The target was the UPF0225 protein VR7878_01529 from Vibrio.

Target sequence: MKKCPCGSQRHYKNCCQPIHRSPEAAKVPAQLMRARYSAYVLGLVDFIVATYHPSCQAENDRQEIEQGTQTHWTKLAVLGAEDGHHTDEGFVSFKAYFEQNGESYSLQERSRFIRENGRWYYIDGEFTDNDSSFM

Starting minibinder sequence: GSLSVLKVAGRLFYPIPSPRAKRELREIAKTYSREELERIVEAAVEEEMAEVARKLREKGRDAEARRIVRAAREEFLERGRALVARLVAERDR

Predicted complex (target, then binder):
């Protein structure tokens, strides 16, 4: 059995795969965040587009999303999760590591998620100060 | 300006697009012509390539720096120009 690319130590079929099959299976923002990361690892562009909030118009960014799935992602560290001002809002902070041109890089983001029609969406994020450098 | 260069650079080199970053890029696209946006992209790529080269030299990898920078520059310029074309097309719709 393959371990999930999201780094949870669970098998893919019991972690992100159900969410990749049906995005509403994500019960909390952190589960969706992990599923989006593993979708980048696995090249699941349609899932990534579908889990952006509709207001983001992510179909217009499909080329950049596909380029991101071709990045050599090496590790995900979920740093924490926070409730929003109401039950339909949440935040997840994470650090994702990748390799490019023989060098290791990371990015760190505090991502905002909202729930609409029984389903969580990624809607916004901001990079944190301690690792905004590409290198 | 230099603030606009930083915003464009941040988008070109982060492999996961954010909706906030995209909104900022669209605002920048309203301010500049296509040619100006391309010049901004070129400047952002050169600034980042200089930083990559500096970090490689700090690690004693001077011999690799030219090869890595050459390959990365061409890739990021291509990606940046495609992004500019798409932003301009969205603006003009």
């Amino acid at each position: 059995m393959k371990k999930c690319p999201c780094g949870s130590q669970r098998h893919y079929k019991n972690c992100c795969q159900p969410i990749h099959r049906s995005p509403e299976a994500a019960k909390v923002p952190a589960q969706l965040m992990r599923a989006r990361y593993s979708a980048y690892v696995l090249g699941l562009v349609d899932f990534i587009v579908a889990t952006y909030h509709p207001s983001c118009q992510a179909e217009n960014d499909r080329q950049e999303i596909e380029q991101g799935t071709q990045t050599h992602w090496t590790k995900l560290a979920v740093l924490g999760a926070e409730d929003g001002h109401h039950t339909d809002e949440g935040f997840v902070s994470f650090k994702a590591y990748f390799e490019q041109n023989g060098e290791s890089y990371s990015l760190q983001e505090r991502s905002r998620f909202i729930r609409e029609n029984g389903r969580w969406y990624y809607i916004d994020g901001e990079f944190t100060d301690n690792d905004s450098s590409f290198m | 300006g230099s603030l606009s260069v930083l915003k464009v650079a941040g988008r070109l080199f982060y492999p996961i697009p954010s909706p906030r970053a995209k909104r900022e890029l669209r605002e920048i696209a309203k301010t500049y012509s296509r040619e100006e946006l391309e010049r901004i992209v070129e400047a952002a790529v050169e600034e980042e390539m200089a930083e990559v080269a500096r970090k490689l030299r700090e690690k004693g990898r001077d011999a690799e720096a030219r090869r890595i920078v050459r390959a990365a520059r061409e890739e990021f310029l291509e990606r940046g120009r495609a992004l500019v074309a798409r932003l301009v097309a969205e603006r003009d719709r």

Every structure and outcome here was computed, and none was measured.

## Trial 1

P15F with I68F made the starting design less likely to bind, by the model. Binder loop residue P15 had nestled against target T71, W73, F98 and L107, while binder I68, in helix 4, only grazed target N101. The variant could not be placed reliably, so crowding at position 15 is only a guess.

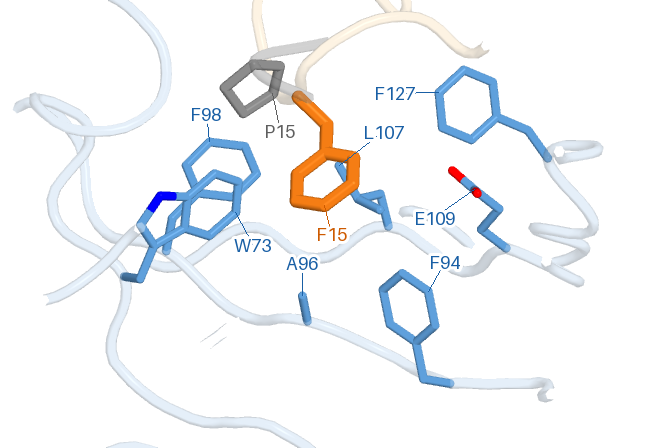
P15F near target W73, F98 and L107, with the old side chain gray, the new one orange and target residues blue. Here and below, any dashes link polar atoms that lie close in one sampled model; the discussion ignores those that don't recur across predictions.

## Trial 2

Combining P15F with K55A and K59R also lowered the modelled chance of binding. In binder helix 3, K55 had hydrogen-bonded to target S133 and the M135 backbone, whereas K59 had no stable partner. The pose was again uncertain. Suspicion fell on the shared P15F, though it was never tested alone.

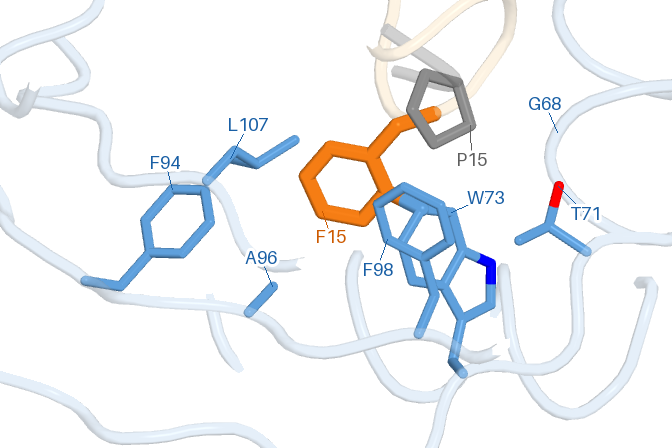
P15F among target T71, W73, F98 and L107.

## Trial 3

With S18N and K22M, the model found binding far more likely. Binder loop residue S18 had only brushed the target, but the longer asparagine hydrogen-bonded to the backbone of target G125 and leaned on F127. In binder helix 2, M22 kept lysine's packing against target D61 without the salt bridge. Binder P17 also gained contact with target Y40 and I65. A better-seated loop could explain the gain, although neither edit was isolated. Both were carried forward.

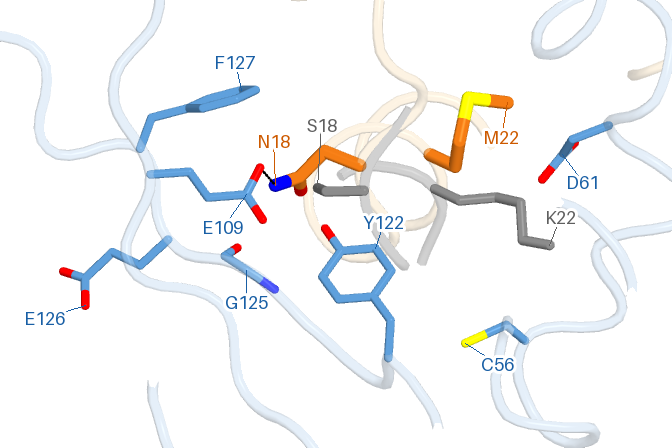
S18N and K22M with target D61, G125 and F127.

## Trial 4

M22K, F76T and R86S left the binder far less likely to bind than the best design so far, by the model. K22 recovered its salt bridge to target D61, but binder helix 4 lost two footholds: F76 on target Q100, and R86 on target Q63 and E64. The shorter replacements probably could not span the gap.

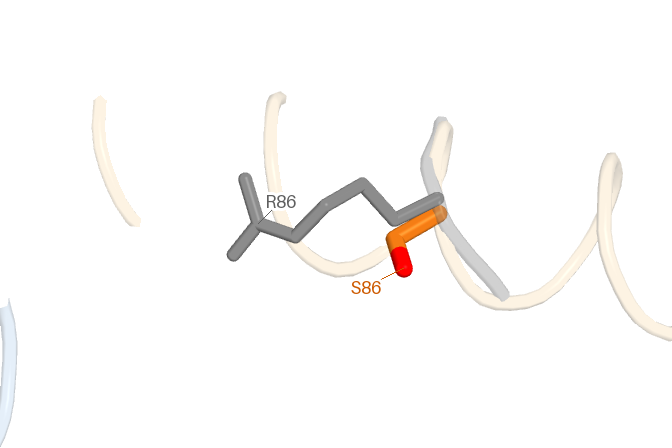
R86S, with the old binder laid onto the new pose and no target residue close enough to draw.

## Trial 5

Predicted binding became less likely with Y14Q, R86K and E90Y. Binder Q14 kept target F127 but lost L107, and K86 gave up arginine's bonds to target Q63 and E64. Binder Y90 reached target D61 and E64, yet the pose moved and binder N18 lost its hydrogen bond to target G125. The new contacts apparently did not compensate.

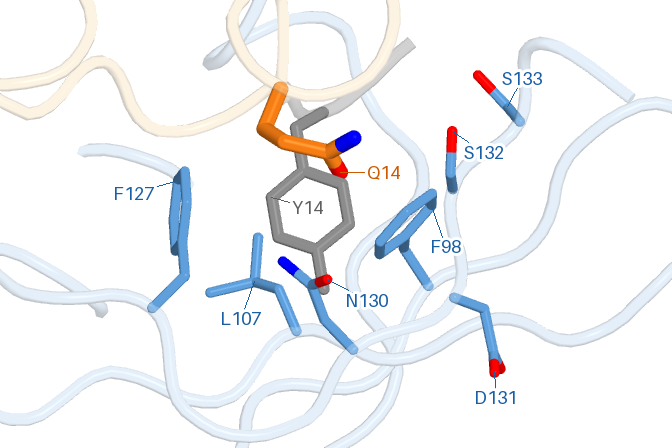
Y14Q beside target L107, F127 and S132.

## Trial 6

The model rated the K55Y, K59N and L83K variant less likely to bind. Binder Y55 settled against target F134 and M135, and K83 added a salt bridge to target E64. However, N59 lost the salt bridge to target E103, and binder M22 came away from target D61. These mixed changes offered no clear explanation.

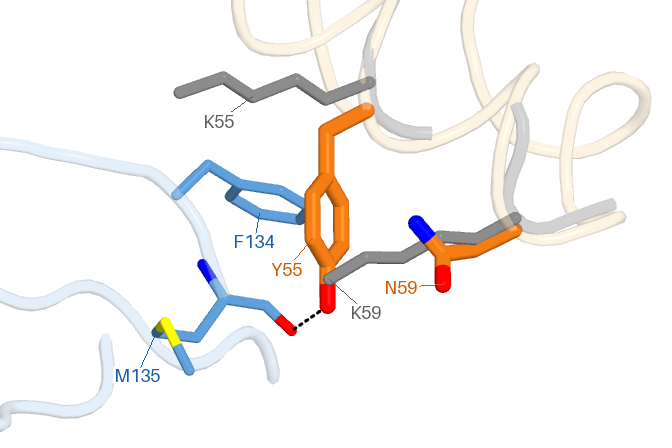
K55Y and K59N near target F134 and M135, with the old binder laid onto the new pose.

## Trial 7

Y14N and R23K raised the modelled likelihood of binding. The smaller N14 in the binder loop stayed against target F127 but left L107, while K23 in helix 2 lost arginine's salt bridge to target D124. Contacts were only lost, so they did not explain the result. Both edits joined S18N and K22M in the best design so far.

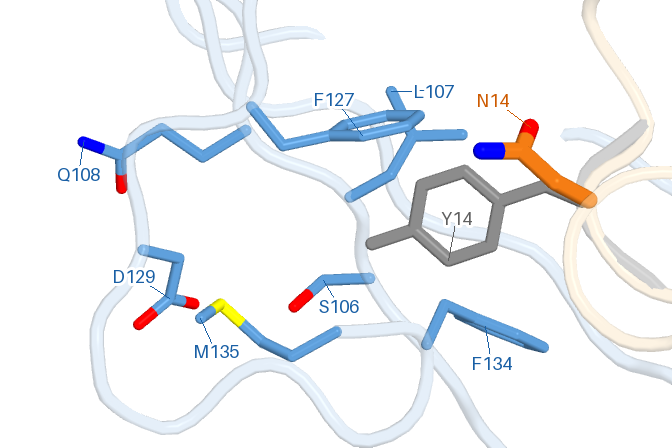
Y14N near target L107 and F127.

## Trial 8

N14Y, I16F and N18S made binding far less likely in the model. Binder F16 kept isoleucine's contacts with target Y40, W73 and L107 and added F94, but S18 lost the hydrogen bonds to target E109 and G125. The binder shifted, with Y14 now on target M135. Extra bulk and a missing polar anchor may together have unseated the loop.

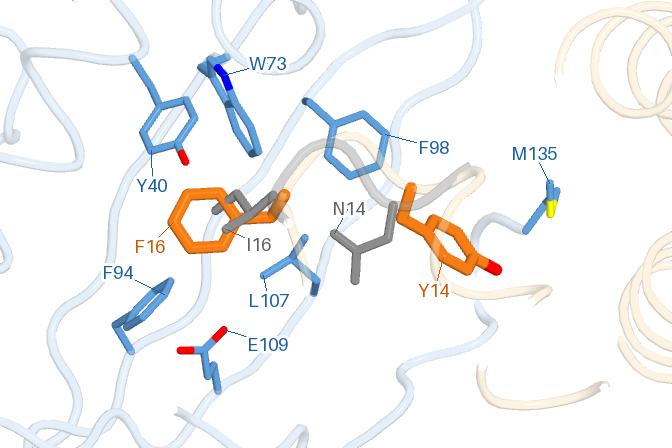
I16F and N14Y with target Y40, W73, F94 and M135.

## Trial 9

After K55R and R86Q, the predicted chance of binding fell sharply. Binder R55 no longer rested on target E103. Binder Q86 hydrogen-bonded to the backbone of target N60, but lacked arginine's hold on Q63 and E64. A shorter, neutral side chain probably suited that acidic helix less well.

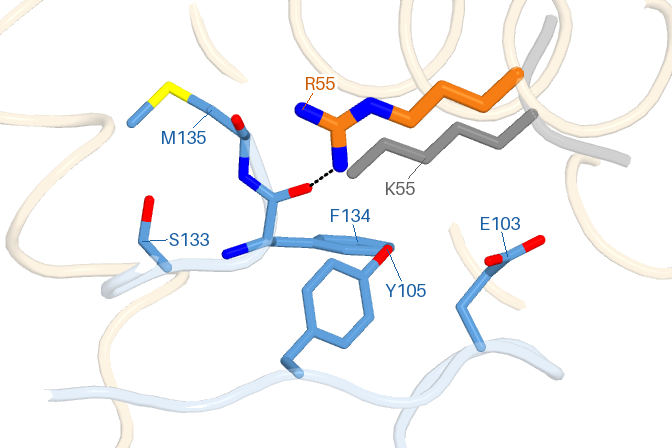
K55R near target E103 and Y105.

## Trial 10

A variant carrying P19Y, V52A and K55Q was much less likely to bind, by the model. P19, at the start of binder helix 2, had fitted against target Y52, C56, Y122 and D124, while binder V52 and K55 had touched target N101 and E103. Tyrosine may have been too large for the proline's site, but no dependable pose emerged to show this.

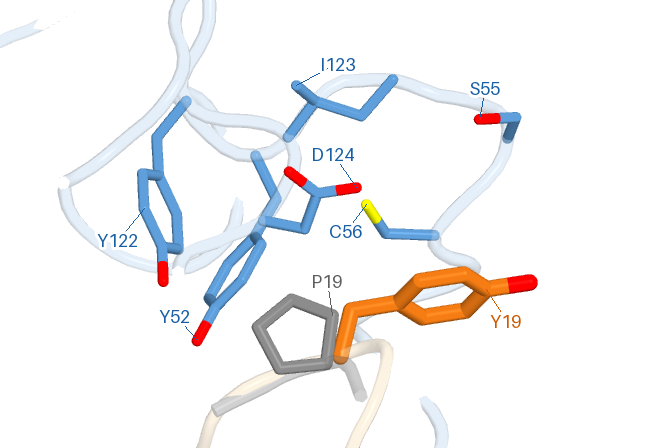
P19Y among target Y52, C56, Y122 and D124.

## Trial 11

E48H together with K55A reduced the computed likelihood of binding. Neither new side chain in binder helix 3 held a steady contact, whereas E48 had skimmed target Y105 and K55 had lain against target E103. Binder V52 also left target N101, suggesting that this edge of the interface had loosened.

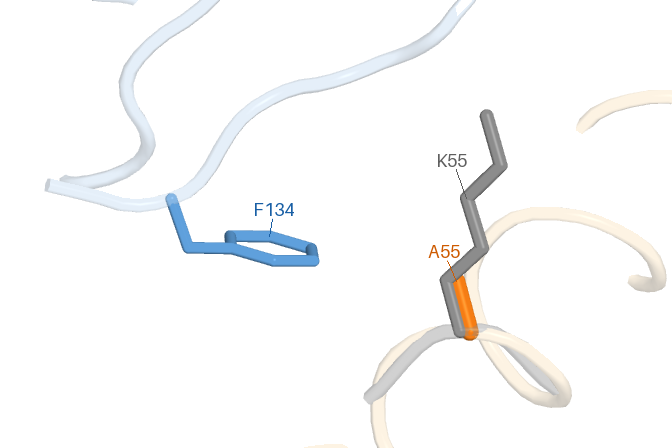
K55A and target F134, with the old binder laid onto the new pose.

## Trial 12

The model judged binding far less likely with F13T and P15K. The backbone of binder F13 had hydrogen-bonded to target Q100, and binder P15 had occupied the largely nonpolar patch around target W73 and F98. Burying a charge there would be costly, though the new pose was too uncertain to confirm that reading.

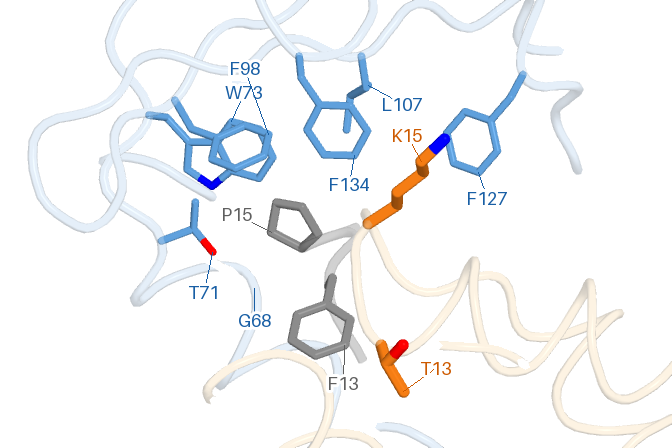
P15K and F13T with target W73, F98 and F134.

## Trial 13

P19S and R86N brought a large drop in the modelled chance of binding. Binder S19 kept target C56 and hydrogen-bonded to the I123 backbone, but gave up proline's packing on Y52, Y122 and D124. Binder N86 still bonded to target Q63, without the E64 salt bridge. The new hydrogen bond seemed a poor trade for the lost packing and charge pairing.

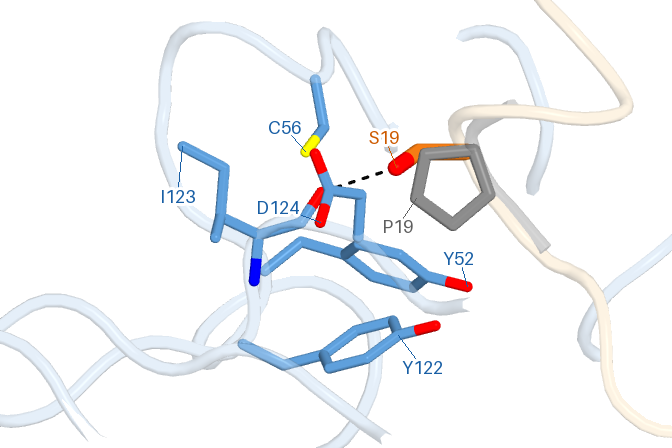
P19S beside target Y52, C56 and I123.

## Trial 14

With F13H and E90V, the design was predicted to be far less likely to bind. H13, in binder helix 1, touched target S132 and lost the backbone bond to Q100, while V90 in helix 4 packed against target N60. Such modest contact changes did not account for so large a drop.

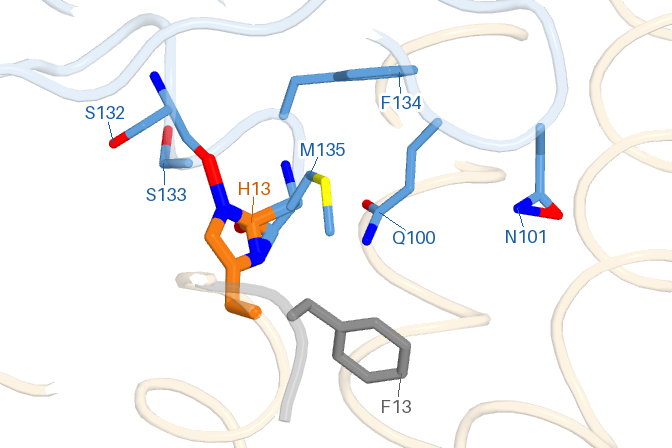
F13H near target Q100, S132 and F134.

## Trial 15

P15V plus N18H greatly lowered the model's likelihood of binding. Binder V15 retained only target W73 from proline's patch, and H18 lay against target G125 without asparagine's hydrogen bonds. The pose moved, and binder I16 lost target L107. A small hydrophobic residue may be no substitute for proline's ring, which also restrains the loop backbone.

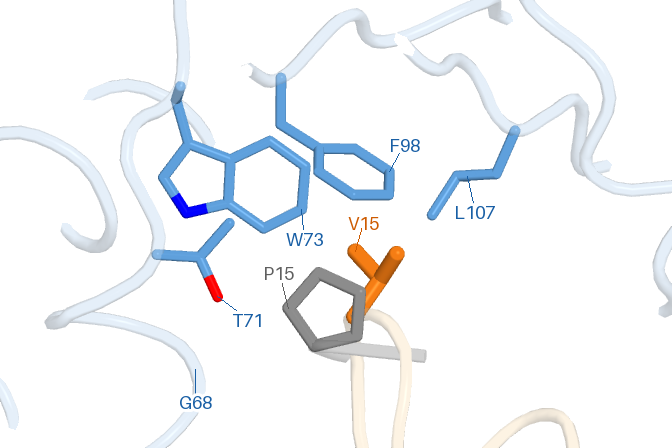
P15V with target T71, W73, F98 and L107.

## Trial 16

Binding was far less likely, by the model, after M22K and F76L. Binder K22 formed a salt bridge with target D61 and hydrogen bonds to the C56 and Q57 backbones, but L76 lost target Q100 and the binder shifted. As in trial 4, restoring lysine while shrinking F76 fared badly, and the two effects could not be separated.

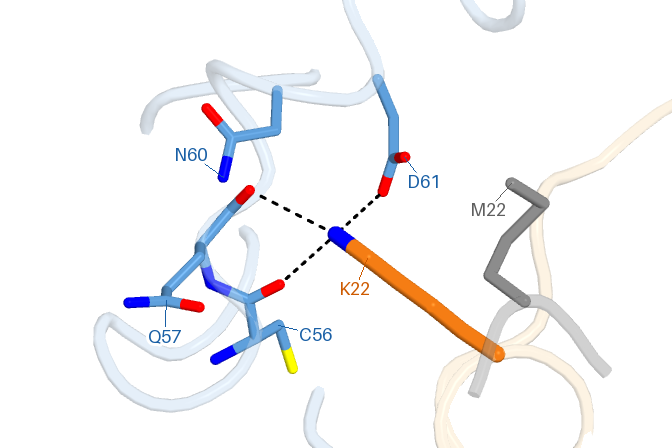
M22K near target C56, Q57 and D61.

## Trial 17

K55E and R86N cut the predicted likelihood of binding steeply. Binder E55 left target E103, perhaps through charge repulsion, and bonded to the S133 backbone. Binder N86 hardly reached target Q63 and E64, again suggesting that arginine's length and charge mattered there.

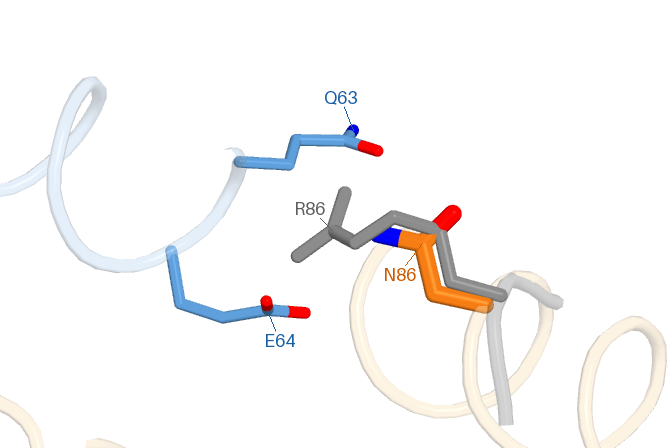
R86N beside target Q63 and E64, with the old binder laid onto the new pose.

## Trial 18

The pair N18H and R61T made the design much less likely to bind in the model. Binder H18 hydrogen-bonded to target E109 and Y122, but its neighbour P19 lost target Y122 and D124, so the ring may have displaced it. In another binder loop, T61 lost arginine's hydrogen bond to the backbone of target G102.

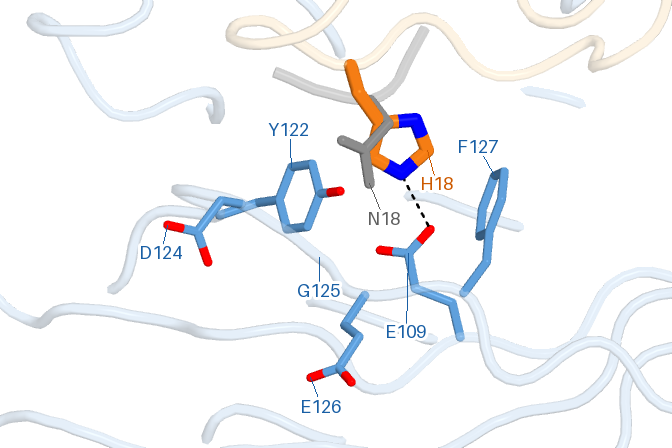
N18H among target E109, Y122, G125 and F127.

## Trial 19

K23R, E48I and A72M made binding more likely than for the best design so far, by the model. Binder R23 restored the salt bridge to target D124, I48 packed against target F134, and M72 stretched from helix 4 to target Q100 and N101. Binder F13 gained target Y105 and M135, although hydrogen bonds to target Q100 and G125 were lost. Broader nonpolar packing plausibly helped, but no edit was isolated. All three were kept.

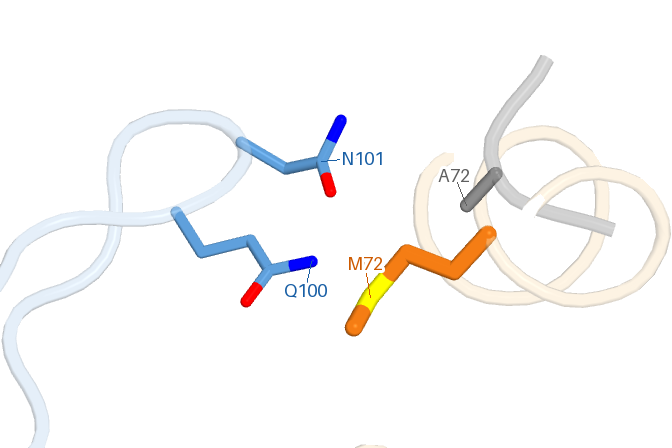
A72M beside target Q100 and N101.

## What the predictions favor

The best design overall came from trial 19 and was far more likely to bind than the start, by the model. It carried Y14N, S18N, K22M, E48I and A72M, with position 23 back to arginine.

Final sequence: GSLSVLKVAGRLFNPIPNPRAMRELREIAKTYSREELERIVEAAVEEIMAEVARKLREKGRDAEARRIVRAMREEFLERGRALVARLVAERDR

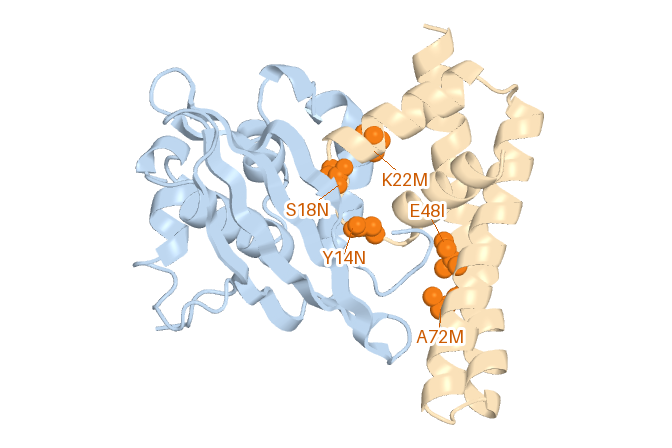
The final complex, with the target pale blue, the binder pale orange and side chains that differ from the start as orange spheres.

Edits always came in groups, so preferences at single positions are inferences. The predictions favored a closely fitted binder loop, with P15 and I16 on the hydrophobic patch around target W73 and the P17 backbone bonded to target Y52. Next came a compact amide, binder N18, hydrogen-bonding to target E109, and binder P19 against target Y52, C56 and Y122.

Around that core, they favored nonpolar binder side chains: F13 and I48 on target F134, M72 and F76 on target Q100, and M22 alongside target D61. Binder R86 supplied a long, positive side chain for target D61 and E64, and every variant that replaced it or binder K55 fared worse. Binder position 14 did not need an aromatic ring.

The predictions argued against replacing binder P15 or P19, putting serine or histidine at 18, shortening F76 or R86, or accepting a new polar contact at the cost of the loop's fit.